A surface that mixes exposed aromatic and aliphatic side chains with closely spaced acidic and basic ones poses a difficult problem: a binder must cover the nonpolar groups without leaving charges buried and unpaired. The target here, an addiction module component from Actinocorallia, presents such a surface, and the binder is a nanobody (VHH). All structures and effects described below come from a structural model and are plausible predictions that no experiment has verified.

Target sequence: MYVIRLANGRLRVPYSELTENEEIVQAYREIGPEDEEYSSLMAEAVSEEELVRIKDRWRRDDAALRASFEAWKASSQED

Starting nanobody: DVQLVESGGGLVQPGGSLRLSCAASESLANLGGLAWYRQGPGEQRELVAVIMYEGSTDYADSVKGRFTISRDNAKNMVYLLMSNLRPEDTAVYYCNRNENHPWGQGTQVTVSS

In silico complex, binder last:
Amino acid sequence: MYVIRLANGRLRVPYSELTENEEIVQAYREIGPEDEEYSSLMAEAVSEEELVRIKDRWRRDDAALRASFEAWKASSQED
Amino acid sequence: DVQLVESGGGLVQPGGSLRLSCAASESLANLGGLAWYRQGPGEQRELVAVIMYEGSTDYADSVKGRFTISRDNAKNMVYLLMSNLRPEDTAVYYCNRNENHPWGQGTQVTVSS
Repeated sequence: MYVIRLANGRLRVPYSELTENEEIVQAYREIGPEDEEYSSLMAEAVSEEELVRIKDRWRRDDAALRASFEAWKASSQED
Repeated sequence: DVQLVESGGGLVQPGGSLRLSCAASESLANLGGLAWYRQGPGEQRELVAVIMYEGSTDYADSVKGRFTISRDNAKNMVYLLMSNLRPEDTAVYYCNRNENHPWGQGTQVTVSS
């Protein structure tokens, strides 16, 4: 998950929480230059445009993994 | 080249639970999906569960309903929550992107009375 640089100069920062059922909920918080961690997180940030390109790559990679998983299941069941 | 480190294994009684962790040296967002595998004593390595980047999951029939794979992209972690453990779940567990990627050391899970 990436720190996202917004057009207004603020950062959208991923974080996670555990629910009562021990499920991980992923969410975002927004920070600006007033926050101590802003400078360090800005160095890691990607633009919204870069994020679009990254998401396109993720879609392609997931398709390949799904195919691999089905092949593995079929191979495992031949015994 | 992504380095993955497995942890969270241990000795547990039948019916017990464990949560395995997979830490990645790079953001999981660059890898897409990840999977857990296991290798029992004298057995071939087998696929256990897969999680896609967008969060969809699938499981081997032998663990469906008992194991839950999840990811925490904010922490660069993938987990395998194992419940209702049985002696046949005893194995070294590995996380990996695919079989062609280098394997880590794994984490031992032993289910015994």

Residues are numbered sequentially along each chain, without an antibody numbering scheme. Each variant is made from and compared with the reference, the best design up to that point. The first reference is the starting nanobody, which cannot be placed on the target with confidence.

The variant L31R+R97K ranks about level with the starting nanobody and is not retained. In CDR1, R31 sits near the like charge of target R57, while K97 in CDR3 only grazes target L65. Neither basic side chain appears to find a useful partner.

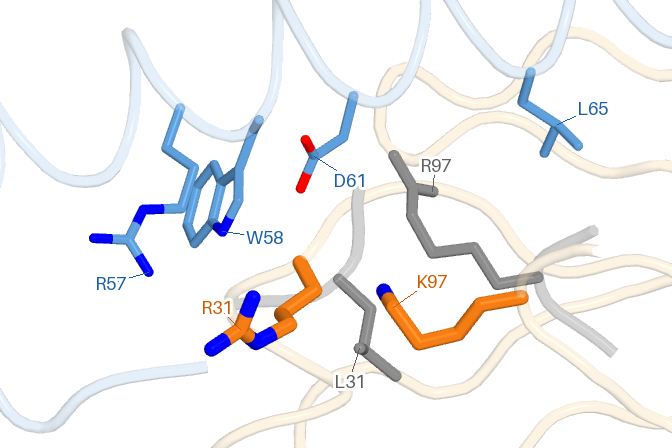
L31R+R97K near target R57, W58, D61 and L65, with old side chains in gray, new ones in orange and target residues in blue. Dashes in these pictures mark polar contacts in a single prediction; some don't hold up in repeat predictions, and the text doesn't count them.

Y53M, in CDR2, is predicted to improve binding. The complex now has a defined arrangement, in which binder M53 lies against target W58 and its backbone hydrogen-bonds to target D62. Flexible methionine may fit well against the indole ring, although there are no reliable starting contacts for comparison. This variant becomes the reference.

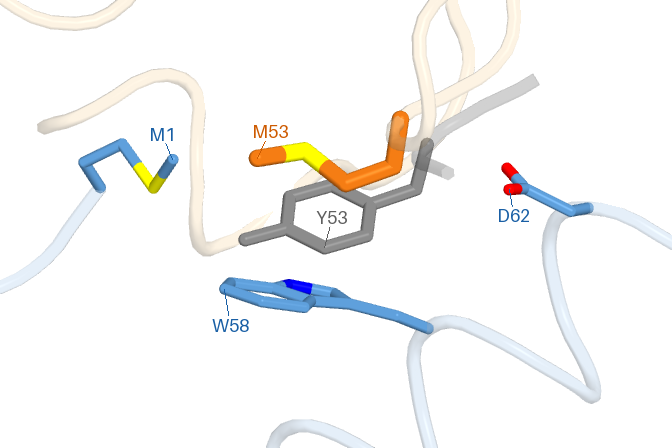
Y53M with target M1, W58 and D62.

With E54Q+D58H, predicted binding is much weaker. In the reference, these CDR2 acids form salt bridges, E54 with target R66 and D58 with target K73, though they also lie near target D62 and E70, respectively. The variant gives up both negative charges and has no dependable binding mode. Lost attraction may outweigh relieved repulsion, but the two substitutions cannot be judged separately.

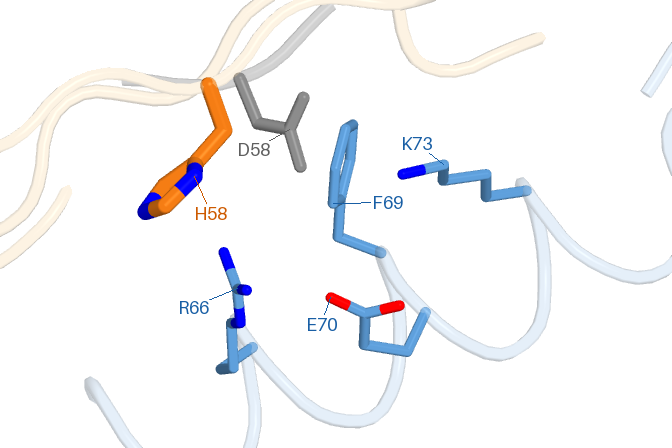
D58H with target R66, F69, E70 and K73.

M52Y+E54F increases predicted affinity, and both substitutions are carried forward. Binder Y52 covers target D62, L65 and R66, as the methionine does. Binder F54 trades the salt bridge to target R66 and the repulsion from D62 for packing against target K55, W58 and R59, plus a backbone hydrogen bond to D62. A phenyl ring plausibly suits the tryptophan and the aliphatic stems of its basic neighbors, though the gain belongs to the pair. Elsewhere, binder R71 and N73 replace A74 in engaging target Q26, binder N30 stops packing against target Y2, and binder D58 loses its bridge to target K73.

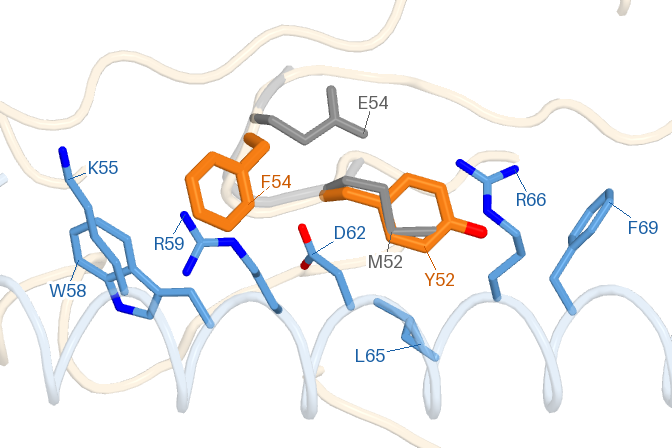
M52Y+E54F along the target helix bearing K55, W58, R59, D62, L65 and R66.

A29G+Y52R+F54G ranks far lower, and the nanobody can no longer be positioned reliably. In the reference, binder A29 contacts target M1, Y2 and W58 and makes backbone hydrogen bonds to target R57 and W58. The glycines remove side-chain packing at positions 29 and 54 and may loosen both loops, while R52 would bring a positive charge toward target R66. Any of these could contribute.

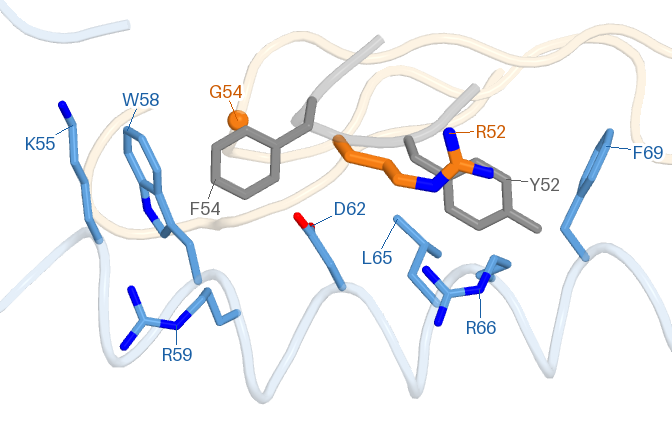
Y52R+F54G with target K55, W58, R59, D62, L65 and R66.

Y52F+F54Y+Y59F is expected to reduce affinity sharply. All three CDR2 rings remain, yet no convincing complex forms. The hydroxyl of binder Y52 may matter beside target D62 and R66, or an added hydroxyl at position 54 may fit poorly near target W58. Binder Y59 only brushes target F69 in the reference. The contacts do not settle why such modest changes cost so much.

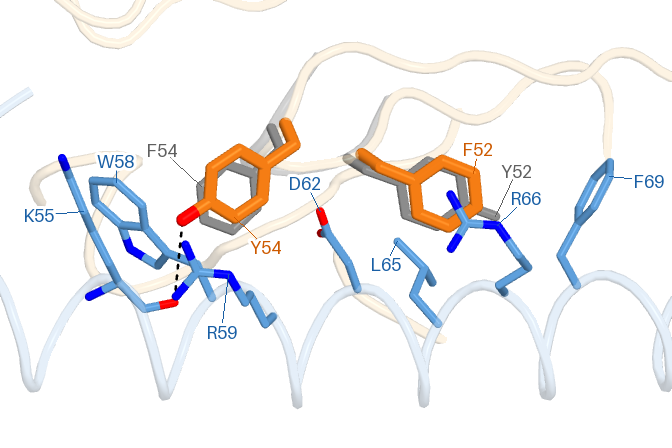
Y52F+F54Y with target K55, W58, R59, D62, L65 and R66.

Predicted affinity decreases greatly with L34E+D58I, and the binding mode becomes uncertain. Binder D58 in the current reference forms a salt bridge with target R66 and rests against F69, and isoleucine cannot supply that charge. In CDR1, L34E puts an acid where leucine lightly touches target L65. Either the lost ion pair or a poorly solvated carboxylate could be responsible.

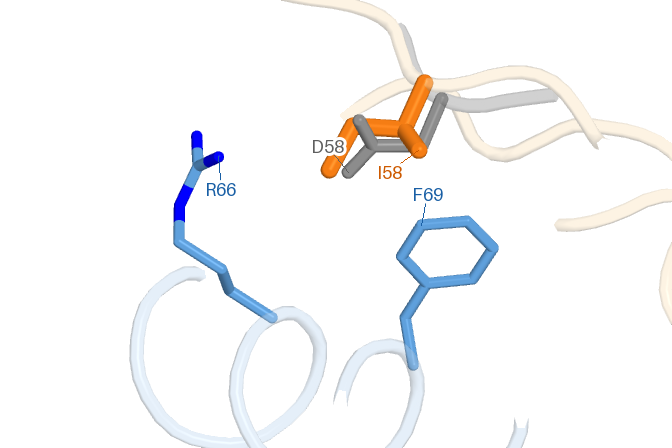
D58I with target R66 and F69.

L34P+Y59H is predicted to impair binding. Binder H59 keeps the tyrosine's marginal contact with target F69, but P34 loses the leucine's light touch on target L65, and binder A29 no longer packs against target M1. Proline restricts the backbone and lacks an amide hydrogen, so it may disturb CDR1, although an effect of H59 cannot be excluded.

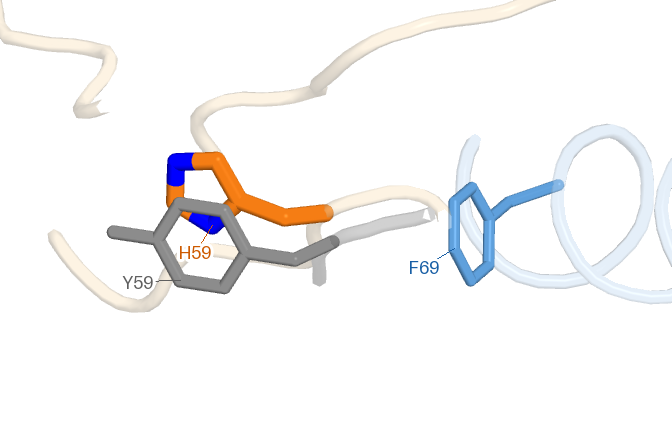
Y59H beside target F69.

E26M leaves predicted binding essentially unchanged and is not adopted. Neither glutamate nor methionine at this CDR1 position holds a persistent contact with the target, consistent with the neutral result.

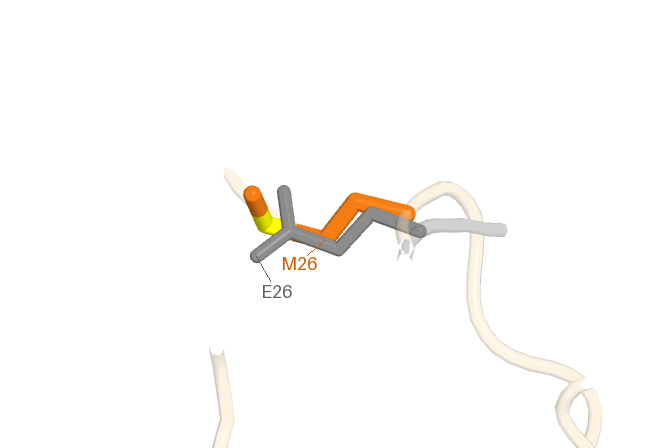
E26M, with no target residue close enough to be drawn.

I51T ranks about the same as the reference, which stays in place. This CDR2 residue makes no lasting target contact in either form. Hydrogen bonds appear between binder D61 and target Q77 and between the backbones of binder N73 and target M1, but they bring no evident advantage.

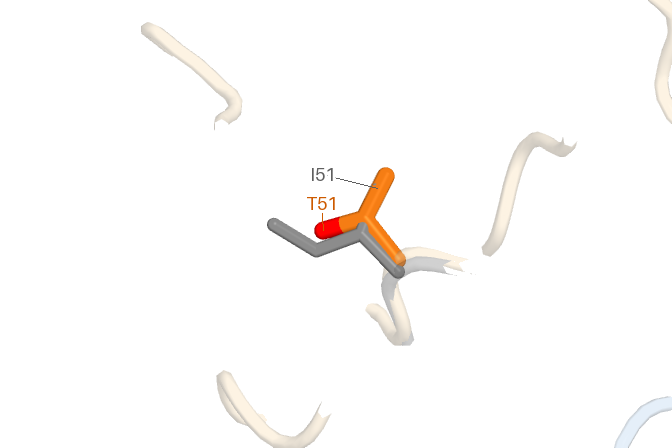
I51T, with no target residue within drawing range.

For G33L+L34F+V50S, predicted binding is far weaker, with no trustworthy placement on the target. In the reference, binder V50 lies against target L65 and F69, G33 skims target D62 and L65, and L34 skims L65. Serine would make a nonpolar contact polar, and the two larger CDR1 side chains may crowd the helix or the nanobody's own fold. Their individual shares are unresolved.

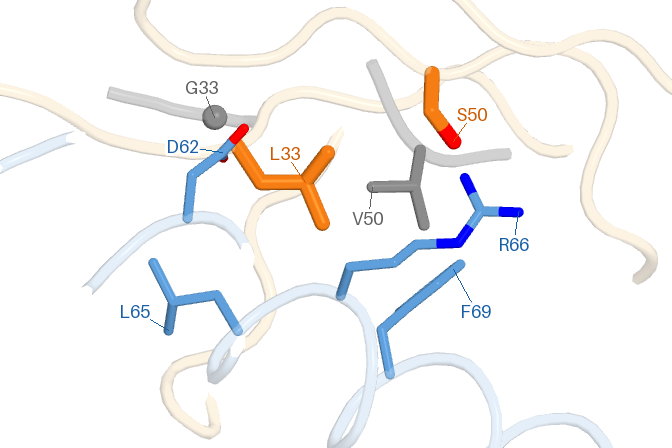
G33L+V50S with target D62, L65, R66 and F69.

E26M+A29F+L31Q is expected to enhance affinity greatly and becomes the reference. The new CDR1 residues make only glancing contacts: M26 with target M1 and E44, F29 with target M1, and Q31 with target W58 and D61. Positions 26 and 31 have no stable contact beforehand, whereas position 29 gives up the alanine's packing and backbone hydrogen bonds. Binder N30 takes over much of that role, exchanging a hydrogen bond to target Y2 for packing against M1 and Y2 and a backbone hydrogen bond to W58. The benefit may therefore come from a reseated loop, though the contacts hardly explain its size. E26M is neutral alone, which suggests that at least one of the other two substitutions is needed.

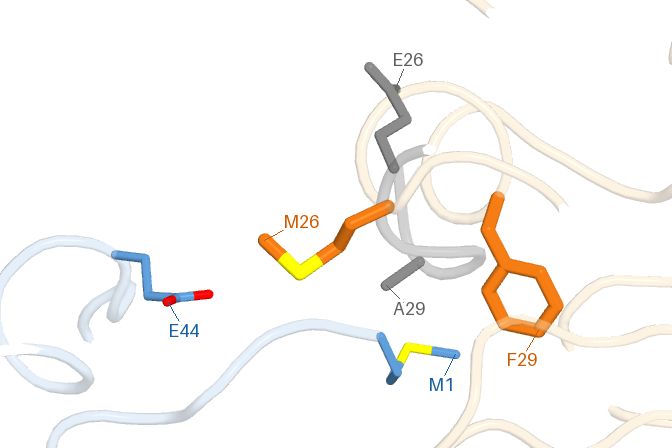
E26M+A29F with target M1 and E44, the previous binder overlaid on the new pose.

F29A+Q31L+Y52M, which restores three starting residues, ranks much lower. Binder M52 still covers target D62, L65 and R66, but A29 and L31 make no sustained contact. Binder N30 loses its packing against target M1 and its backbone bond to W58, and binder G33 loses a backbone bond to target D61. This supports a role for position 29 or 31 in seating CDR1, although the change at 52 may add to the loss.

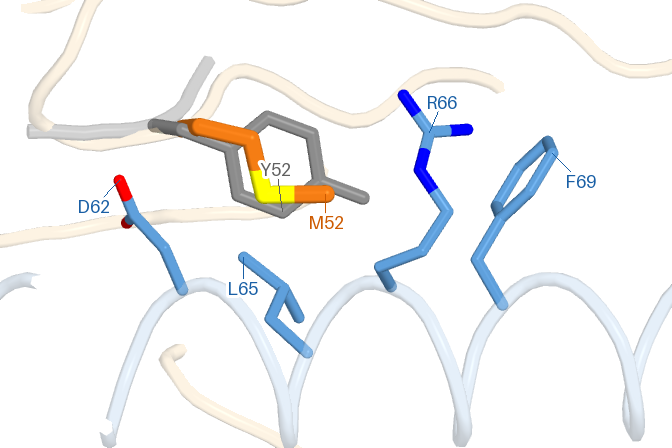
Y52M with target D62, L65, R66 and F69.

Y52S alone decreases predicted affinity. Serine still meets target D62 but does not reach L65 or R66. Binder M53 and F54 both lose their backbone hydrogen bonds to target D62, and F54 also loses contact with target K55. The tyrosine thus seems both to cover the helix and to help position its CDR2 neighbors.

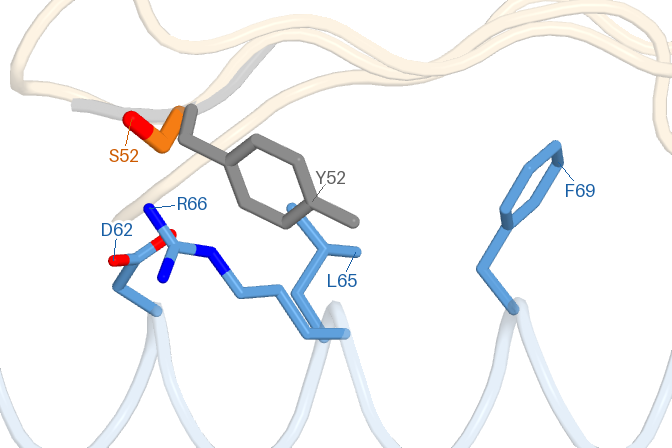
Y52S with target D62, L65, R66 and F69.

Predicted binding is weaker with G33Y. The tyrosine lies against target D61 and L65, but the glycine's backbone hydrogen bond to target D61 disappears. Also lost are the contacts of binder V50 with target F69 and binder A60 with target W72, and the backbone bond from binder F54 to target D62. New contacts from binder N30 and M53 to target M1 do not compensate, suggesting that bulk here displaces the nanobody from the helix.

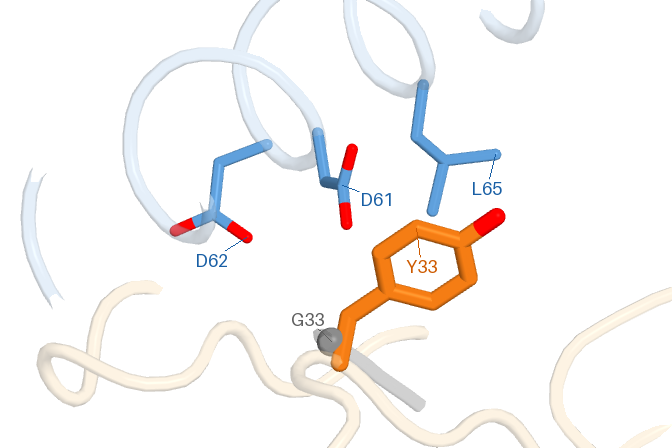
G33Y with target D61, D62 and L65.

F29V+F54V is predicted to impair binding severely. Binder V54 keeps the backbone hydrogen bond to target D62 but none of the ring's packing against K55, W58 and R59, and V29 loses the slight contact with target M1. Binder G33, D61 and A74 also lose interactions with target D61, Q77 and P14, respectively. A short, branched side chain seems a poor replacement for phenylalanine at one or both positions.

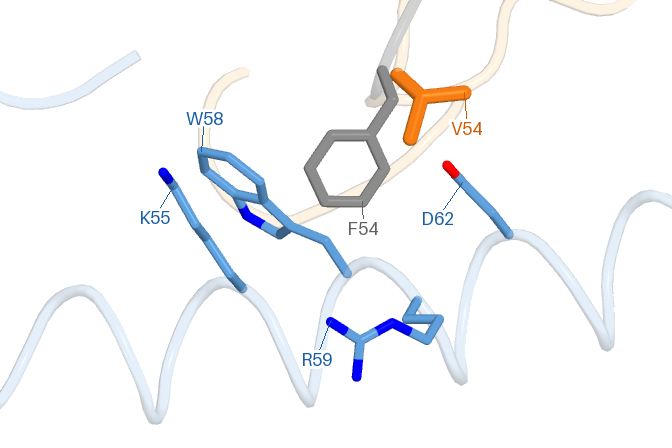
F54V with target K55, W58, R59 and D62.

S56N has little effect on predicted affinity, and the reference is kept. Binder S56 hydrogen-bonds to target R66, whereas asparagine has no consistent partner. The bond appears dispensable, perhaps because binder Y52 and D58 also engage that arginine.

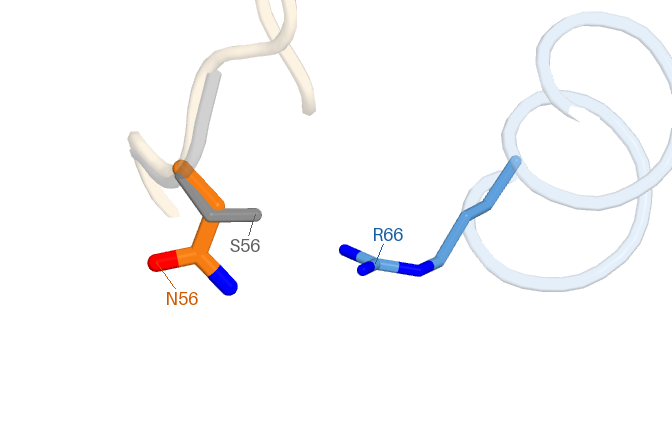
S56N beside target R66.

F29S+Y52E+M53Y ranks far lower. Binder E52 gains a salt bridge with target R66, but presses against the like-charged D62 and no longer covers L65. Binder S29 grazes target Y2 in place of M1, while binder N30 and N73 lose packing against target M1 and Q26, and G33 loses its bond to target D61. New links from binder D58 to target K73 and binder D72 to target Q26 do not offset this. Y53 makes the same contacts as M53, so these leave the earlier preference for methionine unexplained.

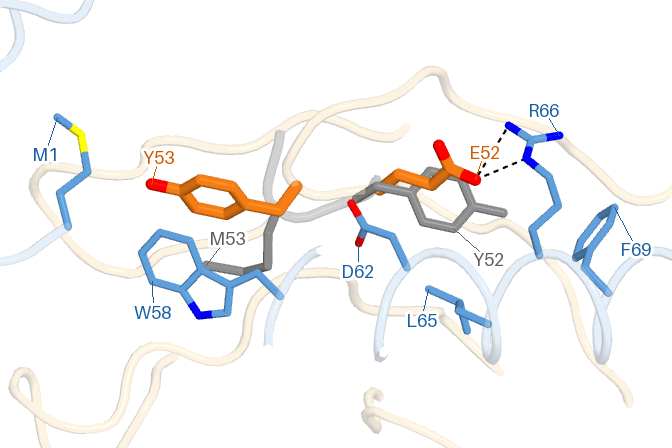
Y52E+M53Y with target M1, W58, D62, L65, R66 and F69.

The best design overall is E26M+A29F+L31Q+M52Y+Y53M+E54F, which ranks far higher than the starting nanobody and has a confidently predicted interface.

Final nanobody: DVQLVESGGGLVQPGGSLRLSCAASMSLFNQGGLAWYRQGPGEQRELVAVIYMFGSTDYADSVKGRFTISRDNAKNMVYLLMSNLRPEDTAVYYCNRNENHPWGQGTQVTVSS

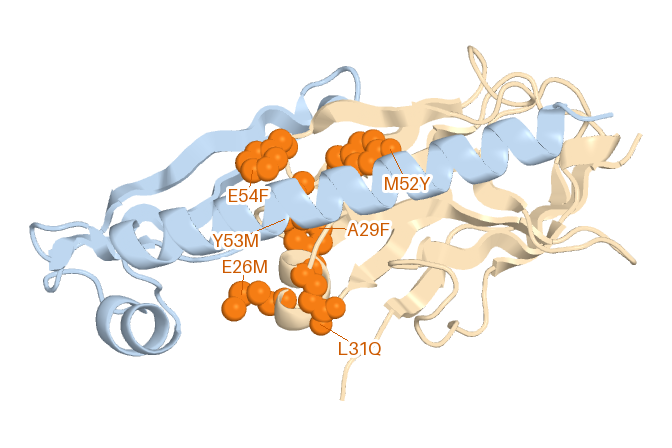
The final complex, with the target in pale blue, the binder in pale orange and side chains that differ from the start as orange spheres.

The predictions favor a binder that covers the nonpolar parts of the target helix and meets target D61 and D62 with backbone hydrogen bonds. CDR2 carries the center of the interface: tyrosine at 52 across target D62, L65 and R66, methionine at 53 against W58, and phenylalanine at 54 against K55, W58 and R59. Nonpolar V50 near target L65 and F69 and acidic D58 near target R66 also appear worth keeping, although they are tested only in combinations. In CDR1, the favored arrangement is glycine at 33 with M26, F29 and Q31 as a set, which seems to seat binder N30 against target M1, Y2 and W58.

Unchanged residues extend the modelled interface. Framework E46, L47 and A60 lie against target W72, framework residues between R71 and Y79 meet the target's N terminus and strands, and R97 in CDR3 pairs with target D61. Binder positions 51 and 56 tolerate the polar substitutions tried. The predictions disfavor a bulky residue at 33 and a small one at 52. On the less direct evidence of combined substitutions, they also disfavor a charge at 52, smaller side chains in place of F29 and F54, loss of the acid at 58, replacement of L34, and interchanging tyrosine and phenylalanine in CDR2.